# Side-chain substitutions in a nanobody against Activity-regulated cytoskeleton associated protein 1

The target, Activity-regulated cytoskeleton associated protein 1: SGSGKPAYQIYMEFFQNKQDDHDPIDTFVIQKRALLAQLPSGRHDEETELDLLFGLLNIKYRKHISRHSVHTFKDLLEQGRIIEHNNQED

The starting nanobody, numbered sequentially along the chain: EVQLVESGGGLVQPGGSLRLSCAASGRTSSVLFFGWFRQAPGKGRELVASILSRNDEEYYPDSVEGRFTISRDNAKRMVYLQMNSLRAEDTAVYYCAALARSSGGRASLYWGQGTQVTVSS

Modelled complex:
């Protein structure tokens, strides 16, 4: 089952897949956060979790979102939604 | 695998309230999170509430924080979204979602069929 997996298996699963071209930011981020939540409580602070996730974002987000401008997952989602909205207007 | 069935959508006036329900069945003990997403016409699917199974941590975007509340009843295998102070921009199809592991250990995202919420005077 998913609960009780050793941490190294959680990390392997977390890093296995980058954000797909058609994967919206909201669905990608919540799935990755849910995987990290299986780690022991307090293993990573939010800044560290953002560091772990950021490189897995699809390039269309990473091109436009500075890691320095993001301090919470809420910040990341807000900026990602703006990018998605701008792309839909085109 | 997990099956999700939403109910409780409808027409409501601005400022009104509505409670959505999601009945979960199947391998619900393997769920990592439950969430509510919404999709307005011509827009992408947006997360509006989530609850993590391990620690019940809740997330809400700013657009709904303070107005929407996710909750769950594990005995009944139900997930709820209480929506208060509804606004026209809340009009959308609302989807229940769950990330759940199969017996092979792989996590997959499961979706309900959606329920329409329309906020109109």
């Amino acid at each position: 089952s998913g609960s009780g997996k050793p941490a190294y298996q959680i990390y392997m699963e977390f890093f296995q897949n980058k954000q797909d071209d058609h994967d919206p930011i909201d669905t990608f981020v919540i799935q990755k956060r849910a995987l990290l939540a299986q780690l022991p409580s307090g293993r990573h602070d939010e800044e560290t979790e953002l560091d772990l996730l950021f490189g897995l974002l699809n390039i269309k987000y990473r091109k436009h979102i500075s890691r320095h401008s993001v301090h919470t997952f809420k910040d990341l989602l807000e900026q990602g939604r703006i990018i998605e909205h701008n792309n839909q207007e085109d | 695998e997990v099956q999700l069935v939403e109910s409780g959508g409808g027409l409501v006036q601005p400022g009104g309230s509505l409670r959505l329900s999601c009945a979960a069945s199947g391998r619900t003990s393997s769920v990592l999170f439950f969430g509510w997403f919404r999709q307005a016409p011509g827009k992408g699917r947006e997360l509006v509430a989530s609850i993590l199974s391990r620690n019940d941590e809740e997330y809400y975007p700013d657009s709904v924080e303070g107005r929407f509340t996710i909750s769950r009843d594990n005995a009944k295998r139900m997930v709820y979204l209480q929506m208060n102070s509804l606004r026209a921009e809340d009009t959308a199809v609302y989807y229940c979602a769950a990330l759940a592991r199969s017996s092979g250990g792989r996590a997959s995202l499961y979706w309900g069929q959606g329920t329409q919420v329309t906020v109109s005077s």

All structures and effects described here were computed by prediction rather than measured.

## The CDRs along the target's I30 to Q38 helix

The model suggested that L32->Y, S50->Y and L109->D together left affinity far below that of the starting nanobody. Binder L32 (CDR1), S50 (CDR2) and L109 (CDR3) had rested against target Q38, I30 and Q31, respectively. The variant had no reliable placement, so the added bulk and the new charge could not be judged separately.

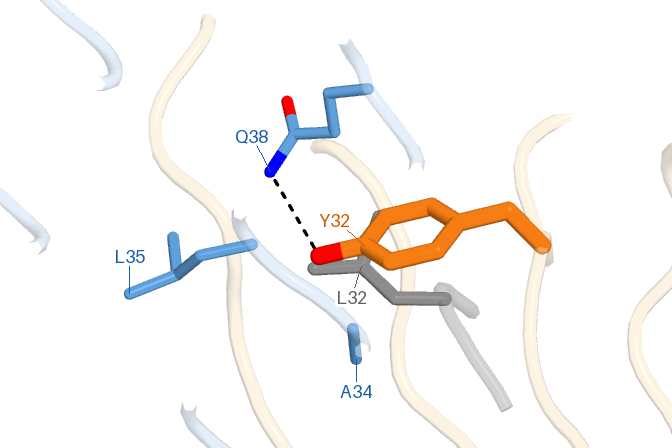
L32->Y is shown near target A34, L35 and Q38, with the old side chain gray, the new one orange and target residues blue. Dashes in these pictures mark polar contacts in a single prediction; the text counts only contacts that most of the models share.

For the design combining L32->I, F33->Y and R54->Q, the prediction was a large loss of binding. Binder F33 had covered target I30, Q31 and A34, while binder R54 had hydrogen-bonded to the target backbone at A37, Q38 and L39. A hydroxyl on the ring might have suited that largely nonpolar patch poorly, but no dependable structure emerged to test this.

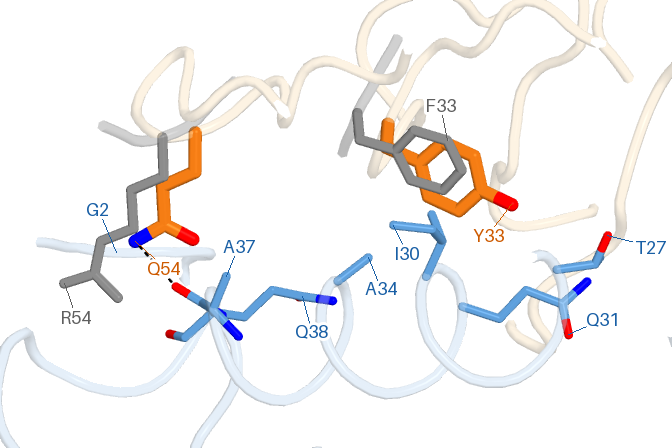
F33->Y and R54->Q are shown with target I30, Q31, A34, A37 and Q38.

L52->Y made predicted binding much weaker. This CDR2 leucine had sat against target A34, and the tyrosine variant could not be positioned with confidence. Alanine's tiny side chain lets a partner approach the helix closely, which probably left too little room for a ring.

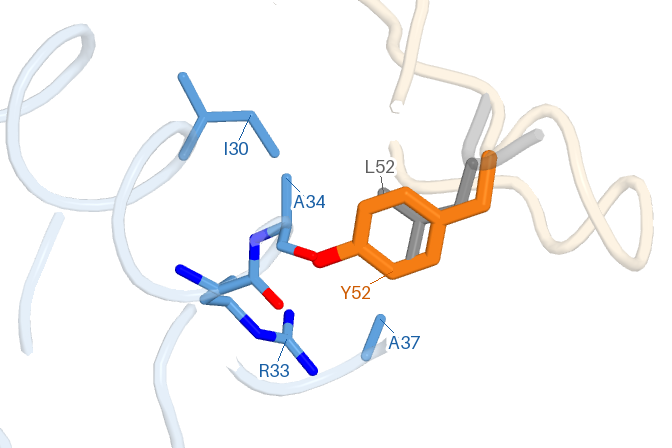
L52->Y is laid onto the earlier pose beside target R33, A34 and A37.

Against the target, the L52->I design was predicted to perform far better than the starting nanobody, and it became the current lead. Isoleucine packed against target R33 instead of A34, while binder R54 lost its hydrogen bonds to the backbone of target A37 and L39. The two isomers differ only in branching, so shape presumably mattered, although the contacts did not explain so large a gain.

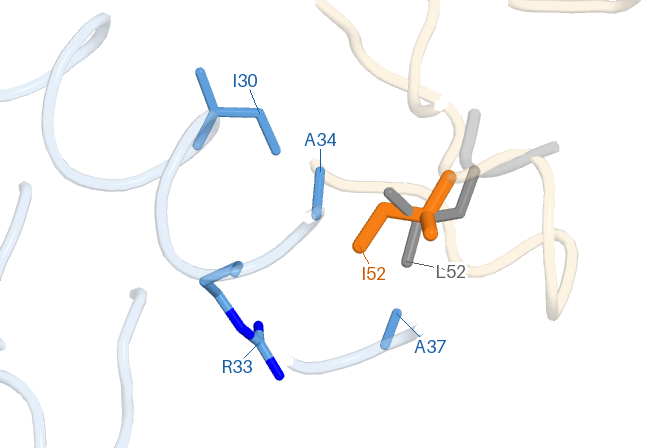
L52->I is shown beside target I30, R33, A34 and A37.

## The flanks of the central helix

According to the model, S50->Y, Y59->R and R101->N left affinity far lower than before. In the current lead, binder S50 touched target I30, and binder Y59 lay on target K74 and L77. R101 in CDR3 formed a salt bridge with target E13 and a hydrogen bond with Q38, despite lying against the like-charged K5. With no trustworthy pose, the loss could not be assigned to one substitution.

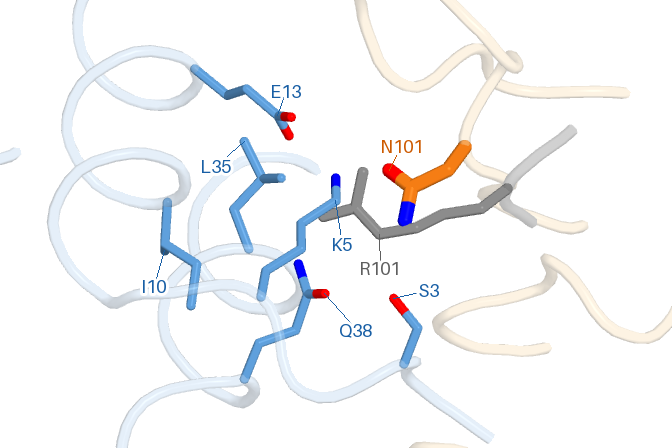
R101->N is shown among target K5, E13, L35 and Q38.

With S30->T, N55->S and A107->D, computed binding fell far short of the current lead. These binder residues had only grazed target S1, A37 and E13, respectively, yet the variant found no convincing placement. Repulsion between the new aspartate and target E13 was one possible, untested cause.

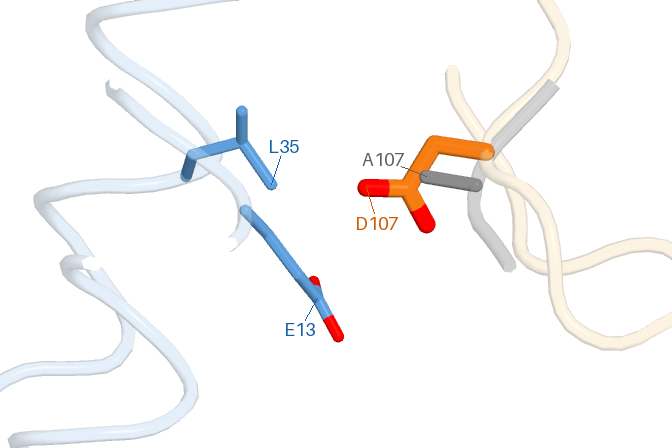
A107->D is shown near target E13 and L35.

Y59->R with L109->Y weakened predicted binding sharply. Binder R59 gave up the tyrosine's packing on target K74 and L77 and came close to target R33, another positive charge. Binder Y109 hydrogen-bonded to target Q31, where leucine had only packed. However, binder F33 lost contact with Q31, and framework L47 lost its backbone hydrogen bonds to target D26 and R81. Repulsion, crowding or both may have outweighed the new bond.

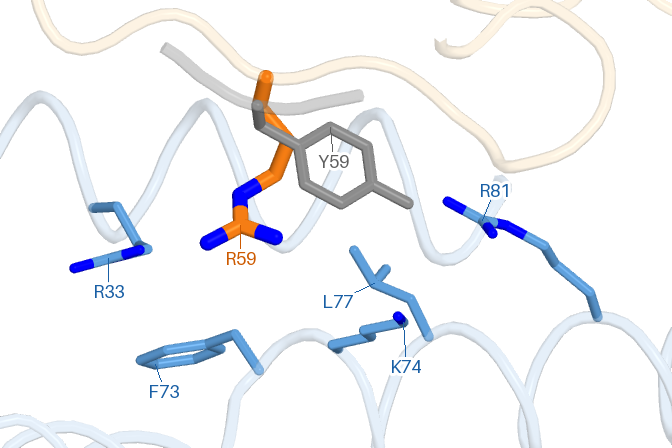
Y59->R is shown with target R33, K74, L77 and R81.

The L99->R design was expected to bind about as well as the current lead and was not kept. This CDR3 position retained its packing on target Q31 and added a salt bridge to D23 and a hydrogen bond to the T27 backbone. The nanobody also shifted: its L32 moved from target Q38 to L35, its F33 moved from A34 to T27, and its I52 reached A34. Binder L47 lost its backbone bond to target D26, so gains and losses apparently cancelled.

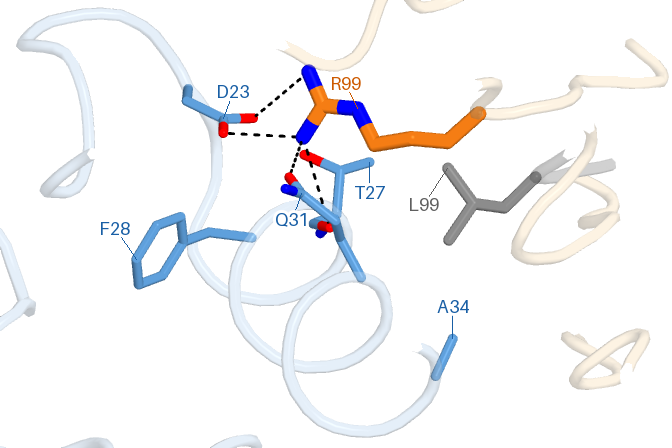
L99->R is shown with target D23, T27 and Q31.

## The helix surface around A34 and Q38

The model indicated that R54->G lowered affinity. In the current lead, this CDR2 arginine packed on target A37 and hydrogen-bonded to the Q38 backbone, whereas glycine merely brushed S1 and A37. Removing the side chain entirely probably cost useful packing and may have loosened the loop.

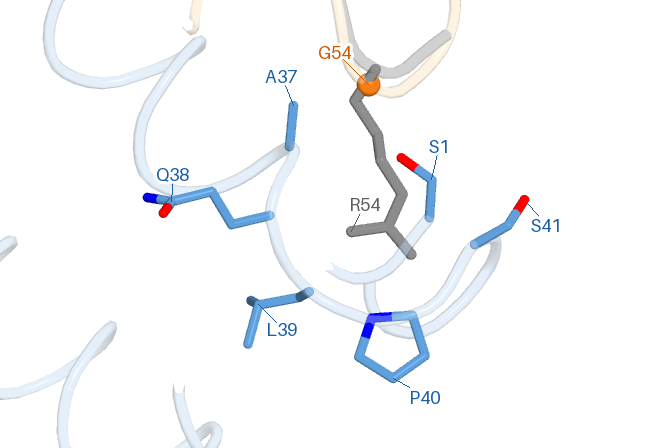
R54->G is shown near target S1, A37, Q38 and L39.

Predicted binding for the F33->R design showed a large loss relative to the current lead. The binder's phenylalanine had spanned target I30, Q31 and A34, and its replacement yielded no credible complex. Burying a charge on this uncharged patch, close to the target's own R33, was probably costly.

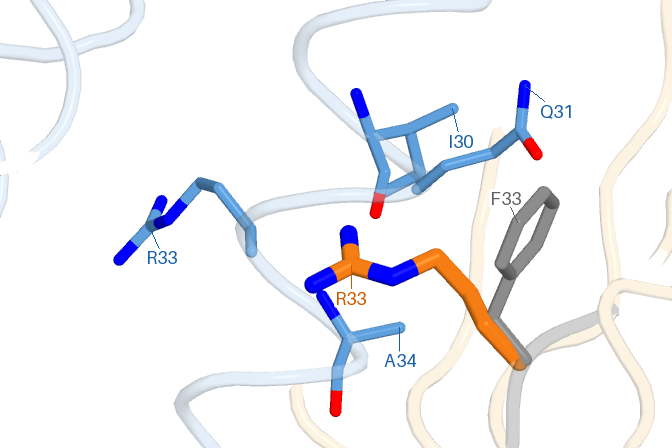
Binder F33->R is laid onto the earlier pose near target I30, Q31, R33 and A34.

R54->Y made computed binding far weaker. No reliable pose showed what replaced the arginine's contacts with target A37 and Q38. A rigid ring may have fitted the end of the helix less readily than a flexible chain.

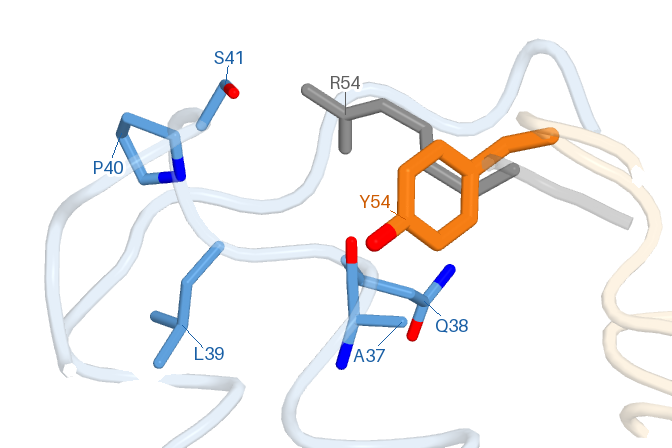
R54->Y is laid onto the earlier pose near target A37, Q38 and L39.

## CDR3 and the surface around E13

The R101->G design was predicted to perform far worse than the current lead. Glycine made no lasting contact where arginine had engaged target K5, E13 and Q38. Binder F37 and W111 also lost their packing on target T27, as did binder L109 on Q31. A large side chain at 101 therefore seemed to steady a wider stretch of the interface.

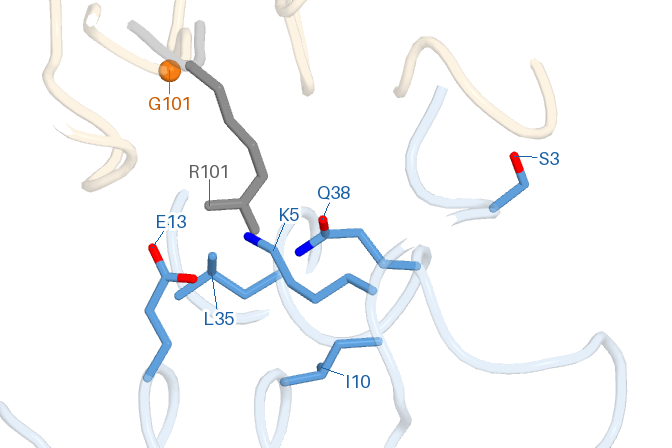
R101->G is shown among target K5, E13, L35 and Q38.

The model suggested that R54->A, L99->R and R101->W together raised affinity, and this design became the current lead. Binder A54 traded arginine's hydrogen bond for packing on both target A37 and Q38. Binder R99 added a salt bridge to target D23 and a hydrogen bond to Q31. Binder W101 packed on target E13 and L35, giving up a salt bridge but also removing the positive charge beside K5.

The nanobody shifted, again bringing its L32 onto target L35 and its I52 onto A34. Since L99->R alone had been neutral, the gain presumably required at least one of the other substitutions. It also implied that arginine was not essential at binder position 54 or 101.

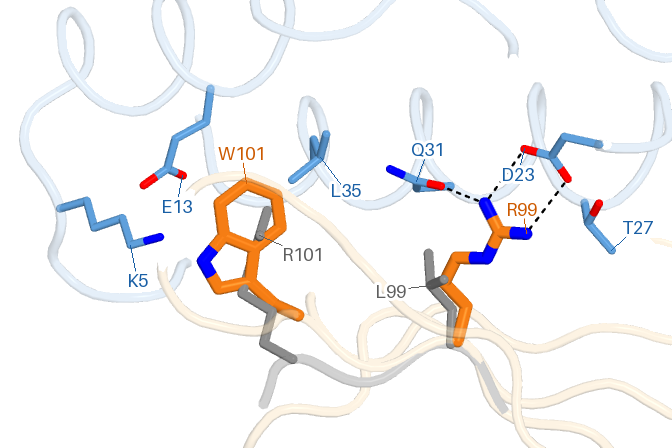
R101->W and L99->R are shown with target E13, D23, Q31 and L35, the old binder laid onto the new pose.

## The I30 patch and the K74 to R81 helix

For F33->I, S50->L and A54->S, the computed result was a steep drop in binding. Binder F33 had covered target T27, I30 and Q31, binder S50 had adjoined I30, and binder A54 had met A37 and Q38. The variant's placement was uncertain. Loss of the ring and crowding at I30 were both plausible causes.

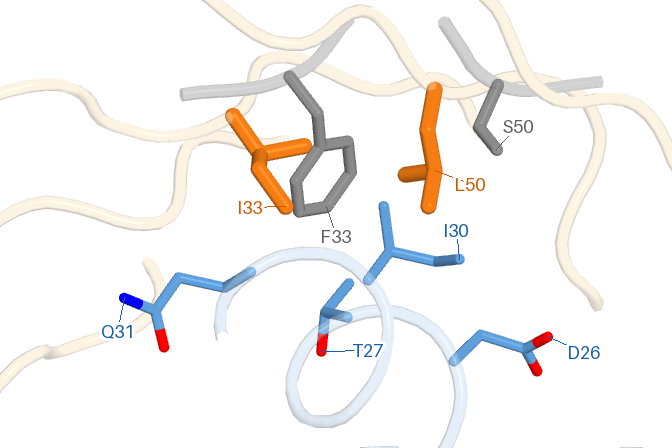
F33->I and S50->L are shown with target D26, T27, I30 and Q31.

S50->M, I52->T and W101->N greatly weakened predicted binding and left no dependable pose. They enlarged the binder residue beside target I30, put a hydroxyl where isoleucine had met R33 and A34, and removed the ring from E13 and L35. Any of these could have disturbed the packing.

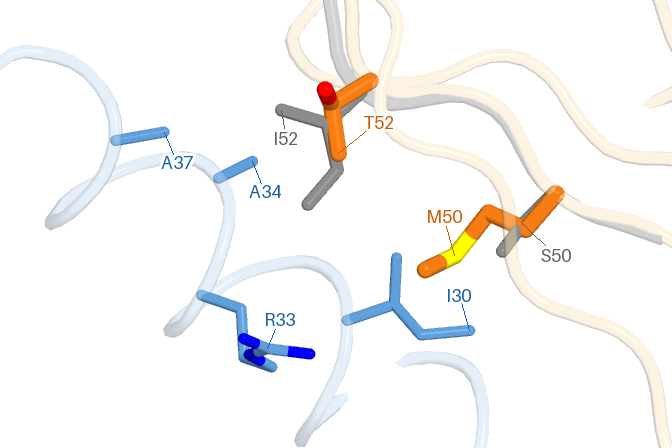
I52->T and S50->M are laid onto the earlier pose near target I30, R33 and A34.

In the prediction, the Y59->A design bound on par with the current lead, which was retained. Binder Y59 had packed on target K74 and L77 and hydrogen-bonded to R81. Alanine kept none of these contacts, and framework Y60 lost its backbone bond to target K74. Those interactions evidently contributed little overall.

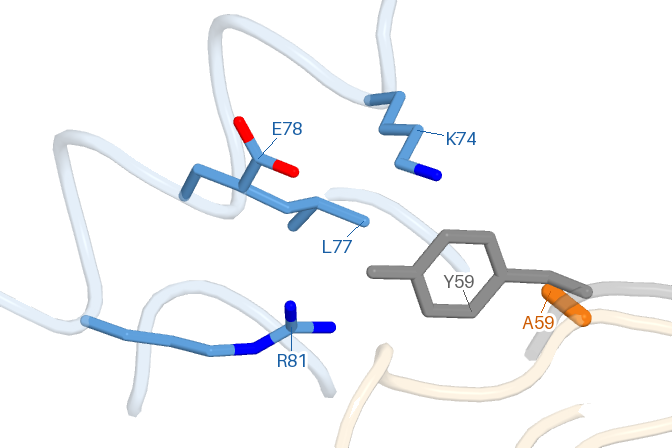
Y59->A is shown beside target K74, L77, E78 and R81.

Modelled affinity with F33->R and Y59->M was far lower than before, and no pose could be trusted. The substitutions removed binder rings from target T27, I30 and Q31 and from target K74, L77 and R81. F33->R had been damaging alone in an earlier lead, making it the likelier cause, although methionine was never tested separately.

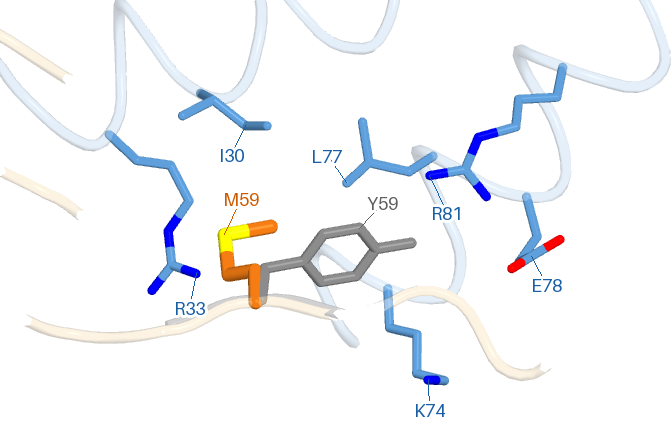
Y59->M is laid onto the earlier pose near target K74, L77 and R81.

## The contacts at target R33 and T27

Predicted binding for the design with E57->T and L109->M showed a gain, making it the current lead. In CDR2, threonine gave up glutamate's salt bridge with target R33 and made no persistent contact. Binder M109 packed on target T27, as leucine had, while binder L32 and A107 gained contacts with target Q31. Methionine's flexibility may have let the surfaces settle together, but the two substitutions were not tested apart.

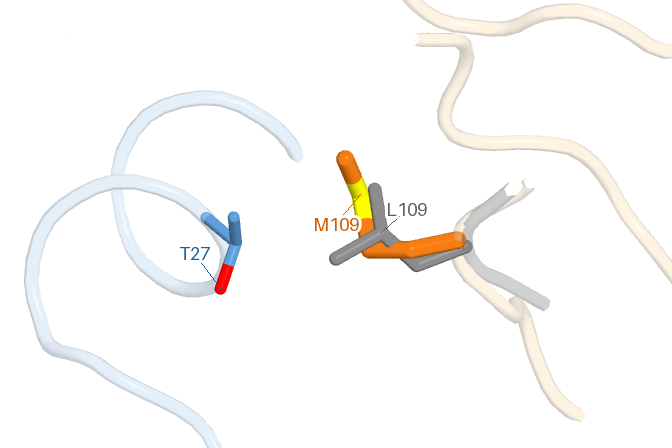
L109->M is shown beside target T27.

## The complex as a whole

That design was the best overall, with a confidently modelled interface and far stronger predicted binding than the start. It carried L52->I, R54->A, E57->T, L99->R, R101->W and L109->M.

Its sequence was: EVQLVESGGGLVQPGGSLRLSCAASGRTSSVLFFGWFRQAPGKGRELVASIISANDTEYYPDSVEGRFTISRDNAKRMVYLQMNSLRAEDTAVYYCAARAWSSGGRASMYWGQGTQVTVSS

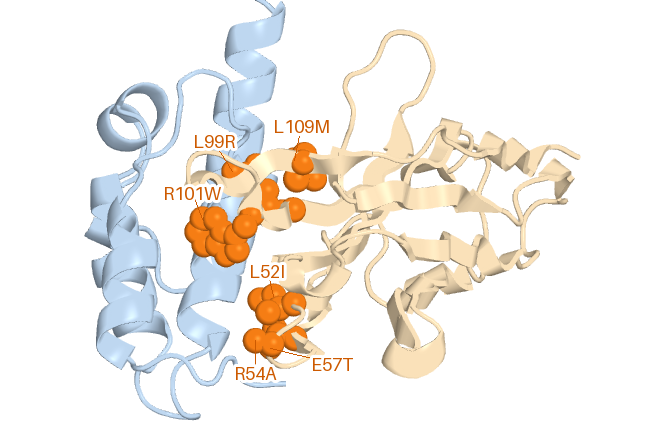
The final complex is shown with the target pale blue, the binder pale orange and the substituted side chains as orange spheres.

The predictions favored close, mostly nonpolar packing along the target helix from T27 to Q38. On the binder, that meant phenylalanine at 33 over target I30 and Q31, and isoleucine at 52 against target R33 and A34. Position 101 seemed to need bulk, with tryptophan covering target E13 and L35. Alanine at 54 and methionine at 109 appeared in improved combinations. Serine stayed at 50, where larger residues fared badly, though always alongside other substitutions.

Salt bridges bordered this core, joining binder R99 to target D23, binder R106 to target D20, and framework D62 and E65 to target K74. Such pairs did not guarantee stronger predicted binding: adding one at binder 99 was neutral, and those at 57 and 101 were lost in improved designs. Binder Y59 likewise appeared dispensable.

The clearest substitutions to avoid, according to the predictions, were arginine at binder position 33, tyrosine at 52 or 54, and glycine at 54 or 101.